Engineer: A lysine on a loop marks one edge of this site on a bacterial ArsR-family transcriptional regulator.

The target sequence is: MEPNRDLCDSFCPSGETEELKKKLLEVVGLSEIFKVLGDETRTKILYLLAHQELCVCDLASILELSLPAISHHLRLMKALRLVKYRREGKMVYYSLDDEHILNLIREAQAHFAEGR

The starting minibinder, of 72 residues, is: SSAAEREEILEEVREAIREAREALRSSGDEDDEEVRTAMSQLANIIVYGYMVLDDEDDEEELERLVDDFYNA

Predicted structure:
């Protein structure tokens, strides 16, 4: 028995939807990035890092958060490659992972600002 | 990360704790430059440990070291 979508299947002029269906594979798991971005604190962290590289003390001070709280956020964002870090001796500096993340944050902020 | 890498990070935390305690003992003042530097380095290594350690036992040891520092 076929799925209960007979009207659409019978009269849609496109046998070309198979190619679009294959494109869905390209976004499997992408929603996890949007879930992580949907947090006020993580949005603030990403926006600060869009301006400059910061150490954990800078982030904790600016955001008035504890070290475990900052660590939790950074760990989640690192797992999805939103942020990266480099060690310089005993100091660790955080930044956005790449230009795609930078552009995403900039475009989101620009859109948001237009609606205010 | 390998078990050797994880143990090295934990040892870095232990060293940073010892250095922070030594700076405090020598100075007796949390506002001293040497104390502030040691505390900043400790904070950075602790967060680095939380970022890199992916084993539950190592994460628990890190939390124990941090708790011991604040309670000592």
């Amino acid at each position: 028995m076929e799925p209960n979508r007979d009207l659409c299947d019978s009269f849609c002029p496109s046998g070309e939807t198979e190619e679009l269906k294959k494109k869905l594979l390209e976004v499997v798991g992408l929603s996890e990035i949007f879930k992580v971005l949907g947090d006020e604190t993580r949005t603030k962290i990403l926006y600060l890092l869009a301006h400059q590289e910061l150490c954990v003390c800078d982030l904790a001070s600016i955001l008035e958060l504890s070290l475990p709280a900052i660590s939790h956020h950074l760990r989640l964002m690192k797992a999805l490659r939103l942020v990266k870090y480099r060690r310089e001796g005993k100091m660790v500096y955080y930044s956005l992972d790449d230009e795609h993340i930078l552009n995403l944050i900039r475009e989101a902020q620009a859109h948001f600002a237009e609606g205010r | 990360s390998s078990a050797a890498e994880r143990e090295e990070i934990l040892e870095e935390v232990r060293e940073a704790i010892r250095e922070a305690r030594e700076a405090l003992r020598s100075s007796g003042d949390e506002d001293d430059e040497e104390v502030r530097t040691a505390m900043s380095q400790l904070a950075n290594i602790i967060v680095y440990g939380y970022m890199v350690l992916d084993d539950e036992d190592d994460e628990e040891e890190l939390e124990r070291l941090v708790d011991d520092f604040y309670n000592a």

What are the comparisons based on?

Analyst: All structures and shifts in binding are predictions, not measurements. Each step alters the reference, the best binder so far, and only improvements carry forward. Changed residues are the binder's, and their partners are the target's.

Engineer: Binder Glu19 forms a salt bridge with that lysine, target Lys90. Would Glu19Gln compromise the hold?

Analyst: Unlikely; the predicted hold stays about the same, so Glu19 remains. Glutamine hydrogen-bonds to Lys90, which may compensate.

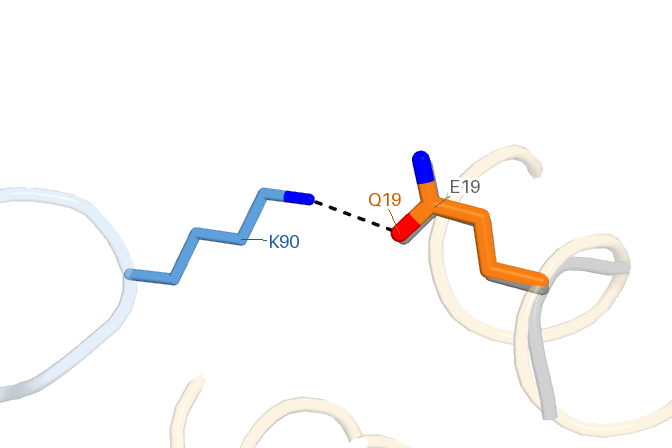
Glu19Gln beside target Lys90, with the old side chain gray, the new orange and the target blue. Only one of the repeated predictions is pictured each time, with dashes for its possible hydrogen bonds; the text counts only contacts that most of the models share.

Engineer: Asn44 touches target Met91 and hydrogen-bonds to the Val92 backbone. How does Asn44His affect affinity?

Analyst: No discernible effect is predicted. Histidine keeps both contacts and adds target Cys55 and Val56, apparently without benefit.

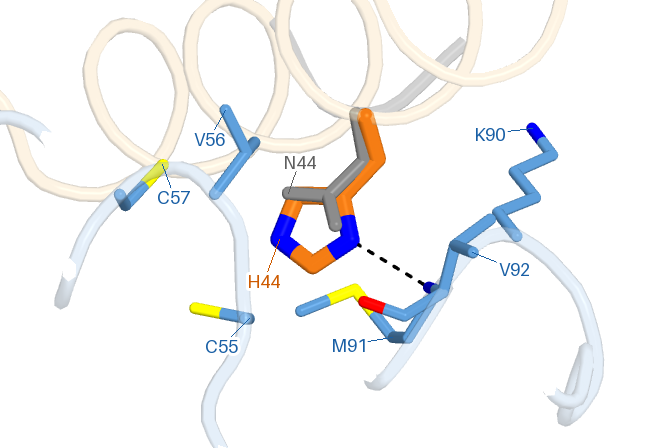
Asn44His with target Cys55, Val56, Met91 and Val92.

Engineer: Ile45 rests against target Lys90. Does Ile45Glu leave binding intact?

Analyst: No, predicted binding suffers, and no reliable pose emerges. The lysine's hydrocarbon stem may need a nonpolar neighbor here.

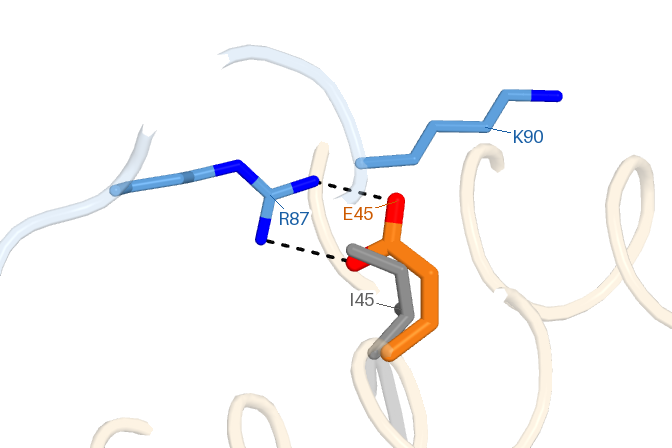
Ile45Glu near target Arg87 and Lys90.

Engineer: Met51 nestles among target Leu74, Arg75, Lys78, Tyr85 and Tyr94. Does Met51Asp, with Asn44Met beside target Met91, gain or lose affinity?

Analyst: It is expected to lose heavily, and its placement is uncertain. Burying a carboxylate is plausibly costly, though either change could contribute.

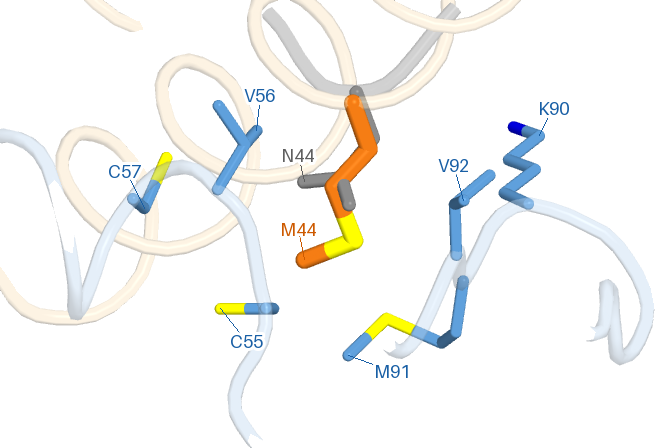
Asn44Met near target Cys55, Met91 and Val92.

Engineer: Val47 touches target Val56, Leu67 and Ser71, while Tyr48 lies against Tyr85, Arg87 and Val92. Would Val47Gly with Tyr48Trp compromise the hold?

Analyst: Unlikely; the modelled hold tightens, making this the reference. Glycine's backbone hydrogen-bonds to Ser71, and tryptophan keeps tyrosine's partners while hydrogen-bonding to Tyr85. Binder Glu15 and Ala16 now reach target Lys90, though binder Ala43 leaves Leu67 and binder Tyr50 leaves Ser71. Together, a smaller residue and a broader ring may reseat the second helix.

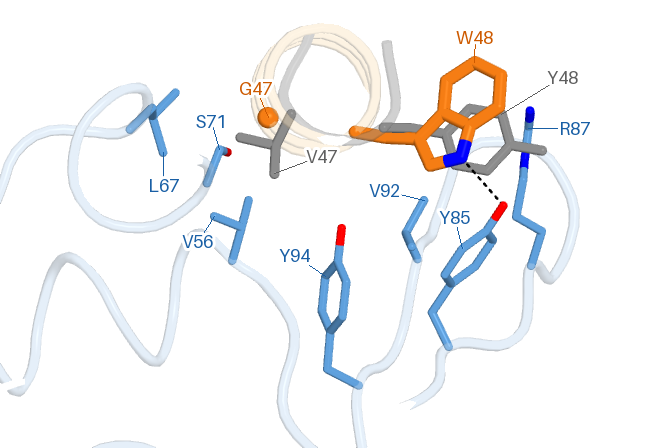
Val47Gly and Tyr48Trp with target Ser71, Tyr85, Arg87 and Val92.

Engineer: Glu12 pairs with target Arg87, and Val52 grazes Tyr85. Evaluate Glu12Arg with Val52Ala.

Analyst: Computed affinity decreases. Arg12 probably repels Arg87, although binder Glu8 supplies a replacement salt bridge. Ala52 has no lasting contact, and binder Glu15 and Ala16 lose target Lys90.

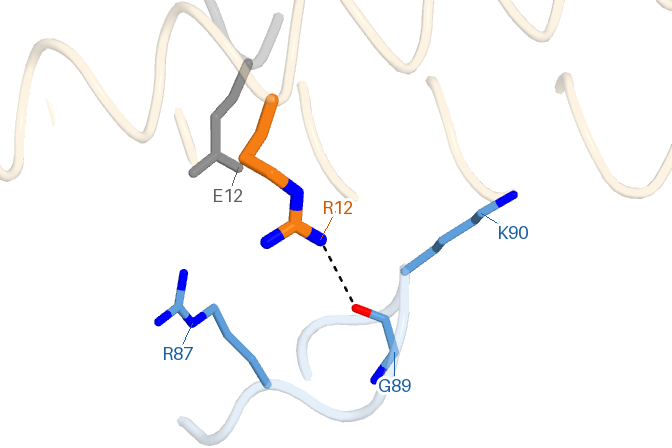
Glu12Arg near target Arg87 and Lys90.

Engineer: Asp32, in the second helix, has no regular target partner. Does Asp32Gly leave binding intact?

Analyst: Yes, essentially untouched in the prediction, probably because glycine has no partner either. The reference stands.

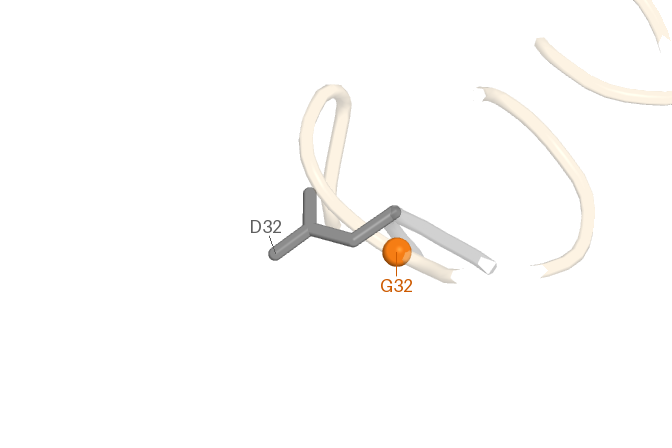
Asp32Gly, with no target residue close enough to draw.

Engineer: Ala16, in the first helix, touches target Lys90. Is Ala16Glu likely to gain or lose affinity?

Analyst: A loss is predicted. Glu16 forms a salt bridge with Lys90 while binder Glu15 loses its own, so the neighbors may compete.

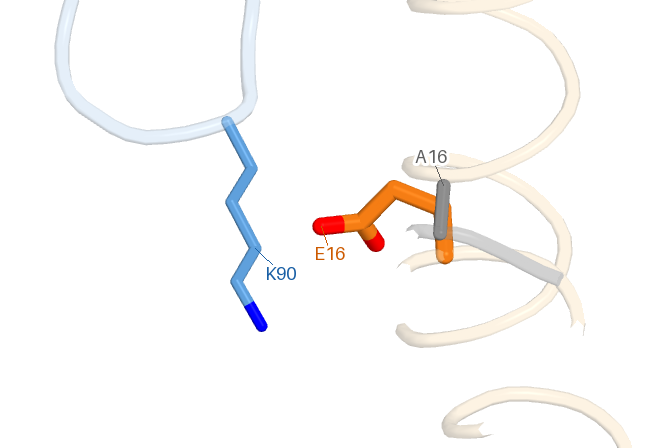
Ala16Glu beside target Lys90.

Engineer: Glu15 bridges to target Lys90, and Met51 fills the pocket by Leu74. Would Glu15Ala with Met51Ile compromise the hold?

Analyst: Yes, severely, by the prediction. Ala15 loses the bridge, and Ile51 gains target Ser71 but misses Lys78 and Tyr85. Lost charge and shorter reach may both matter.

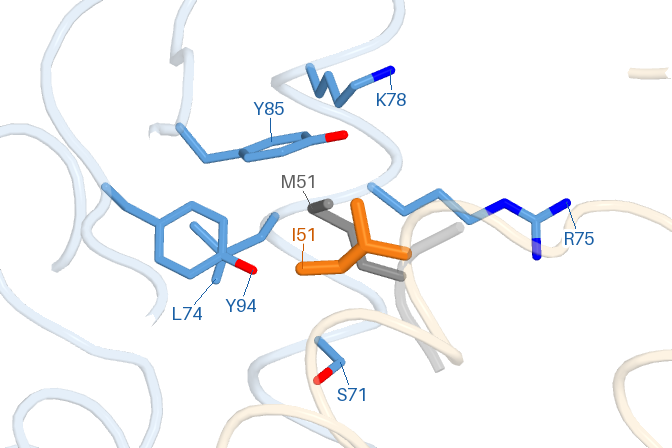
Met51Ile among target Leu74, Arg75, Lys78, Tyr85 and Tyr94.

Engineer: Glu19 and Glu59 pair with target Lys90 and Arg75, Asn44 touches Cys55 and Met91, and Met51 occupies its pocket. Evaluate Glu19Asp, Asn44Phe, Met51Gln and Glu59Asp together.

Analyst: Predicted affinity falls sharply, with no dependable pose. Polar glutamine may suit the pocket poorly, but the changes cannot be separated.

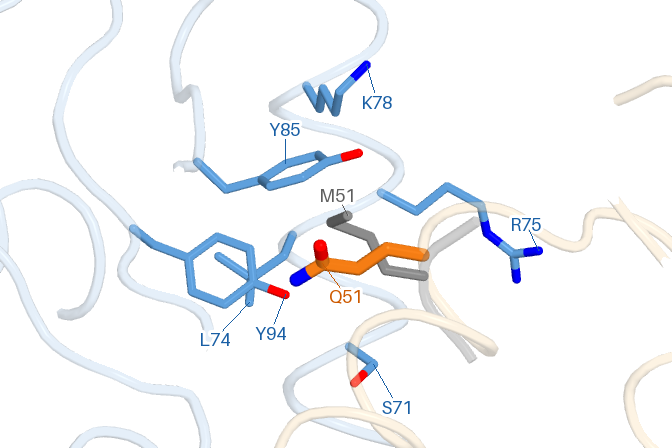
Met51Gln, laid onto the earlier design's pose, near target Leu74 and Tyr85.

Engineer: Val52 only brushes target Tyr85. Does Val52Met leave binding intact?

Analyst: Yes, and predicted binding improves, so Met52 joins the reference. It settles against Tyr85, probably because its longer, flexible chain reaches the ring.

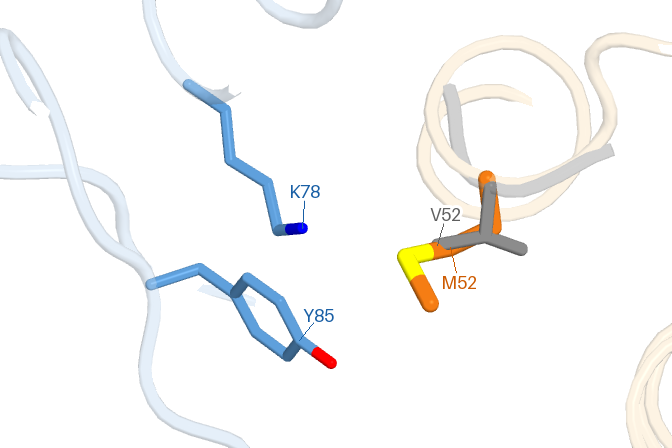
Val52Met with target Lys78 and Tyr85.

Engineer: Gln41 leans on target Lys90, and Met51 sits between Arg75 and Lys78. Does Gln41Ser with Met51Lys gain or lose affinity?

Analyst: A large loss is expected, with no clear binding position. Lysine may be repelled by those positive neighbors, though serine could also contribute.

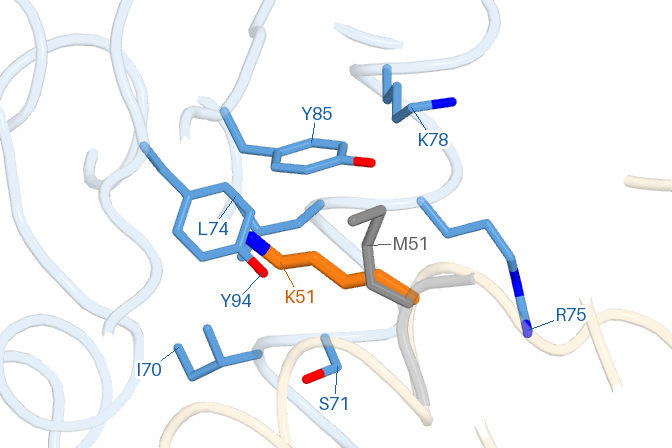
Met51Lys, laid onto the earlier design's pose, near target Arg75 and Lys78.

Engineer: Glu15 and Ile45 contact target Lys90, Gly47 bonds to Ser71, and Tyr50 meets Pro68 and Arg75. Would Glu15Lys, Ile45Ala, Gly47Pro and Tyr50Glu compromise the hold?

Analyst: Yes, the predicted hold is far weaker and the pose unresolved. Proline inside a helix and a reversed charge beside Lys90 are both plausible causes.

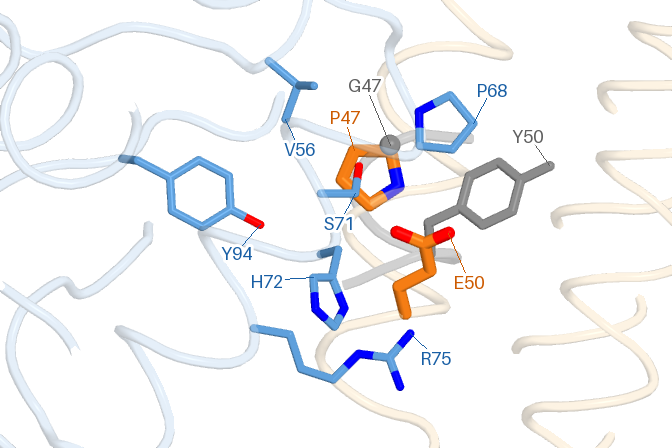
Tyr50Glu and Gly47Pro near target Pro68, Ser71 and Arg75.

Engineer: Asn44 sits against target Cys55, Met91 and Val92, and Tyr50 against Pro68. Evaluate Asn44Trp with Tyr50His.

Analyst: Computed affinity drops steeply. Tryptophan may be too bulky there, but without a trustworthy pose the cause stays open.

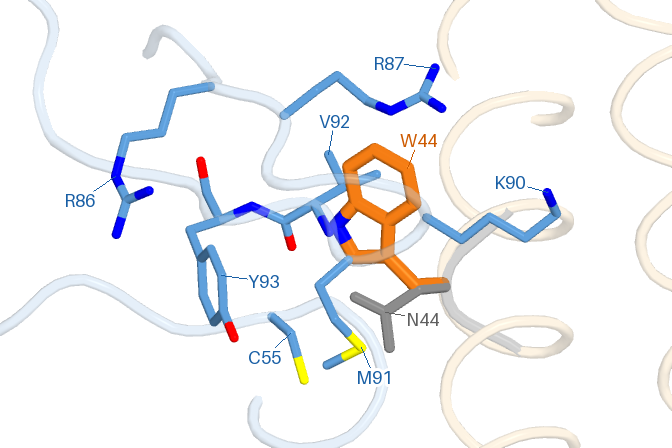
Asn44Trp, laid onto the earlier design's pose, near target Cys55, Met91 and Val92.

Engineer: Ile45 touches target Lys90, while Glu59, in the third helix, engages His72 and Arg75. Do Ile45Trp and Glu59Trp leave binding intact?

Analyst: No, they greatly impair predicted binding. Trp45 shifts to target Arg87, which loses its bridge to binder Glu12, and Trp59 merely skims Arg75. The large rings seem to displace useful polar contacts.

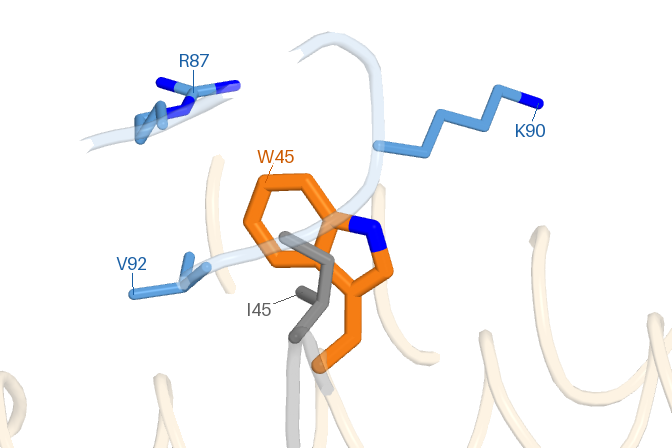
Ile45Trp with target Arg87, Lys90 and Val92.

Engineer: Gln41 lies against target Lys90. Does Gln41Tyr gain or lose affinity?

Analyst: It is predicted to lose. Tyrosine adds target Met91, but binder Ala16 and Asn44 lose Lys90 and Cys55 respectively, suggesting that the ring disturbs nearby packing.

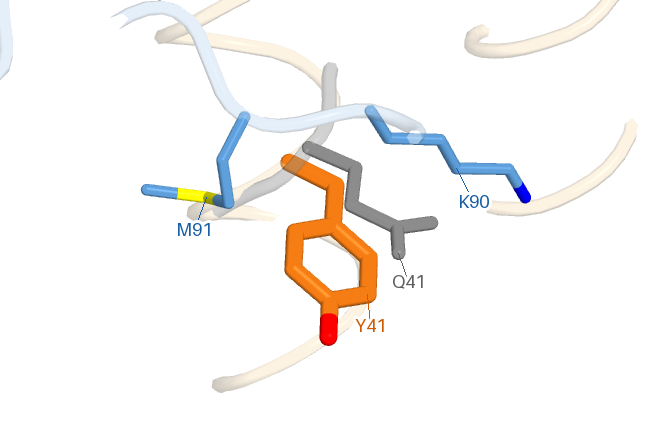
Gln41Tyr with target Lys90 and Met91.

Engineer: Ile46 grazes target Leu67, Tyr50 meets Pro68 and Arg75, binder Asp57 has no stable partner, and Glu59 engages His72 and Arg75. Would Ile46Thr, Tyr50Leu, Asp57Glu and Glu59Arg compromise the hold?

Analyst: Unlikely; the computed hold tightens, and all four enter the reference. Leu50 keeps tyrosine's contacts, Thr46 and Glu57 make no lasting ones, and Arg59 lies against Arg75 despite their like charges. Target Lys90 trades binder Glu19 for Glu12, binder Gln41 gains Met91, and binder Leu53 loses its backbone bond to Arg75. These contacts do not clearly explain the gain.

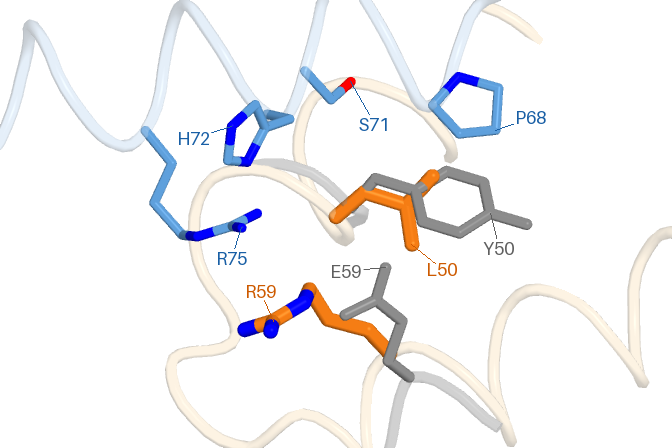
Tyr50Leu and Glu59Arg with target Pro68, His72 and Arg75.

Engineer: Ile45 touches target Lys90, and Gly47 bonds to Ser71. Evaluate Ile45Val with Gly47Val.

Analyst: Predicted affinity decreases. Both contacts survive and Val47 adds packing against Val56, Leu67 and Ser71, but binder Glu12, Gln41 and Asn44 each lose a partner. Added bulk at 47 may shift the helix, though trimming Ile45 could matter too.

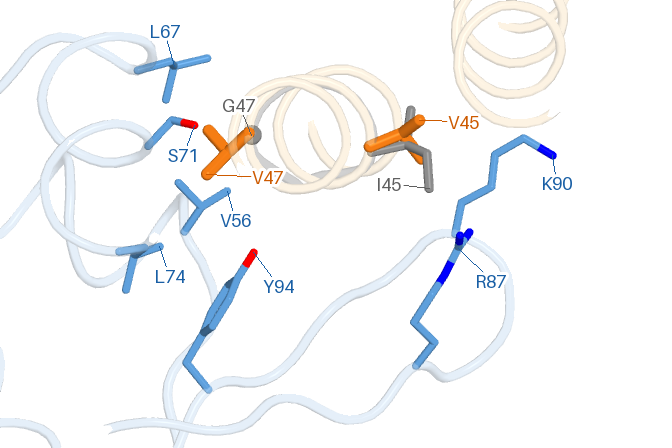
Gly47Val and Ile45Val with target Val56, Leu67, Ser71 and Lys90.

Engineer: Trp48 covers target Tyr85, Arg87 and Val92, and Leu50 meets Pro68 and Arg75. Does Trp48Tyr with Leu50Trp gain or lose affinity?

Analyst: It is expected to lose. Tyr48 keeps those partners, while Trp50 adds Leu67 but drops the backbone bond to Arg75. Binder Met52 also leaves target Tyr85. Such losses may outweigh a new bridge from binder Asp54 to Arg75.

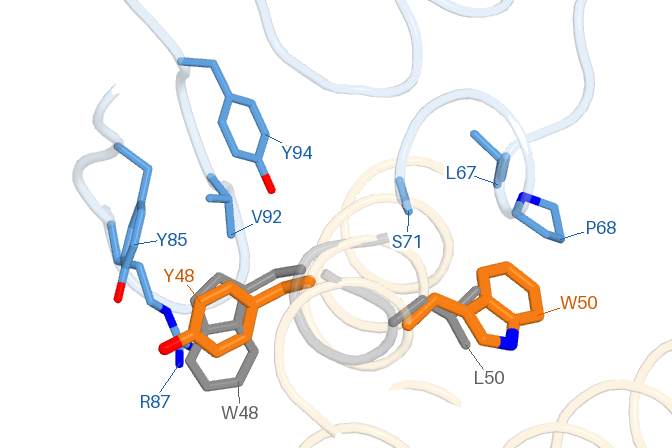
Trp48Tyr and Leu50Trp with target Leu67, Pro68, Tyr85 and Arg87.

Engineer: Which design comes out best?

Analyst: The one carrying Ile46Thr, Val47Gly, Tyr48Trp, Tyr50Leu, Val52Met, Asp57Glu and Glu59Arg. Its predicted binding is far better than the start's, and its interface is confidently modelled.

Its sequence is: SSAAEREEILEEVREAIREAREALRSSGDEDDEEVRTAMSQLANITGWGLMMLDDEEDREELERLVDDFYNA

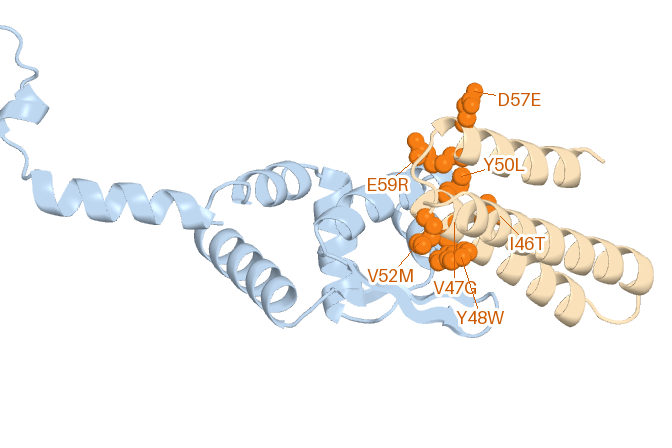
The final complex, target pale blue and binder pale orange, with side chains that differ from the start as orange spheres.

Engineer: What does this target want from a binder?

Analyst: The predictions favor a second helix that lays nonpolar side chains against the target's rings and the stems of its basic residues. Binder Met51 fills the pocket by target Leu74 and Tyr94, Trp48 and the long Met52 cover target Tyr85, and Ile45 supports target Lys90. Modest side chains suit binder positions 41 and 44, with histidine tolerated at 44, while Gly47 and Leu50 offer backbone hydrogen bonds. On the first helix, acidic Glu12 and Glu15 meet target Arg87 and Lys90 beside a small Ala16. Of the retained changes, only Met52 shows its benefit alone.

The predictions disfavor glutamate at binder positions 16 or 45 and tyrosine at 41. Combined changes also argue against positive charge at 12 or 15, proline or valine at 47, and tryptophan at 44, 45, 50 or 59. Every variant replacing Met51 fares far worse, though always alongside other changes.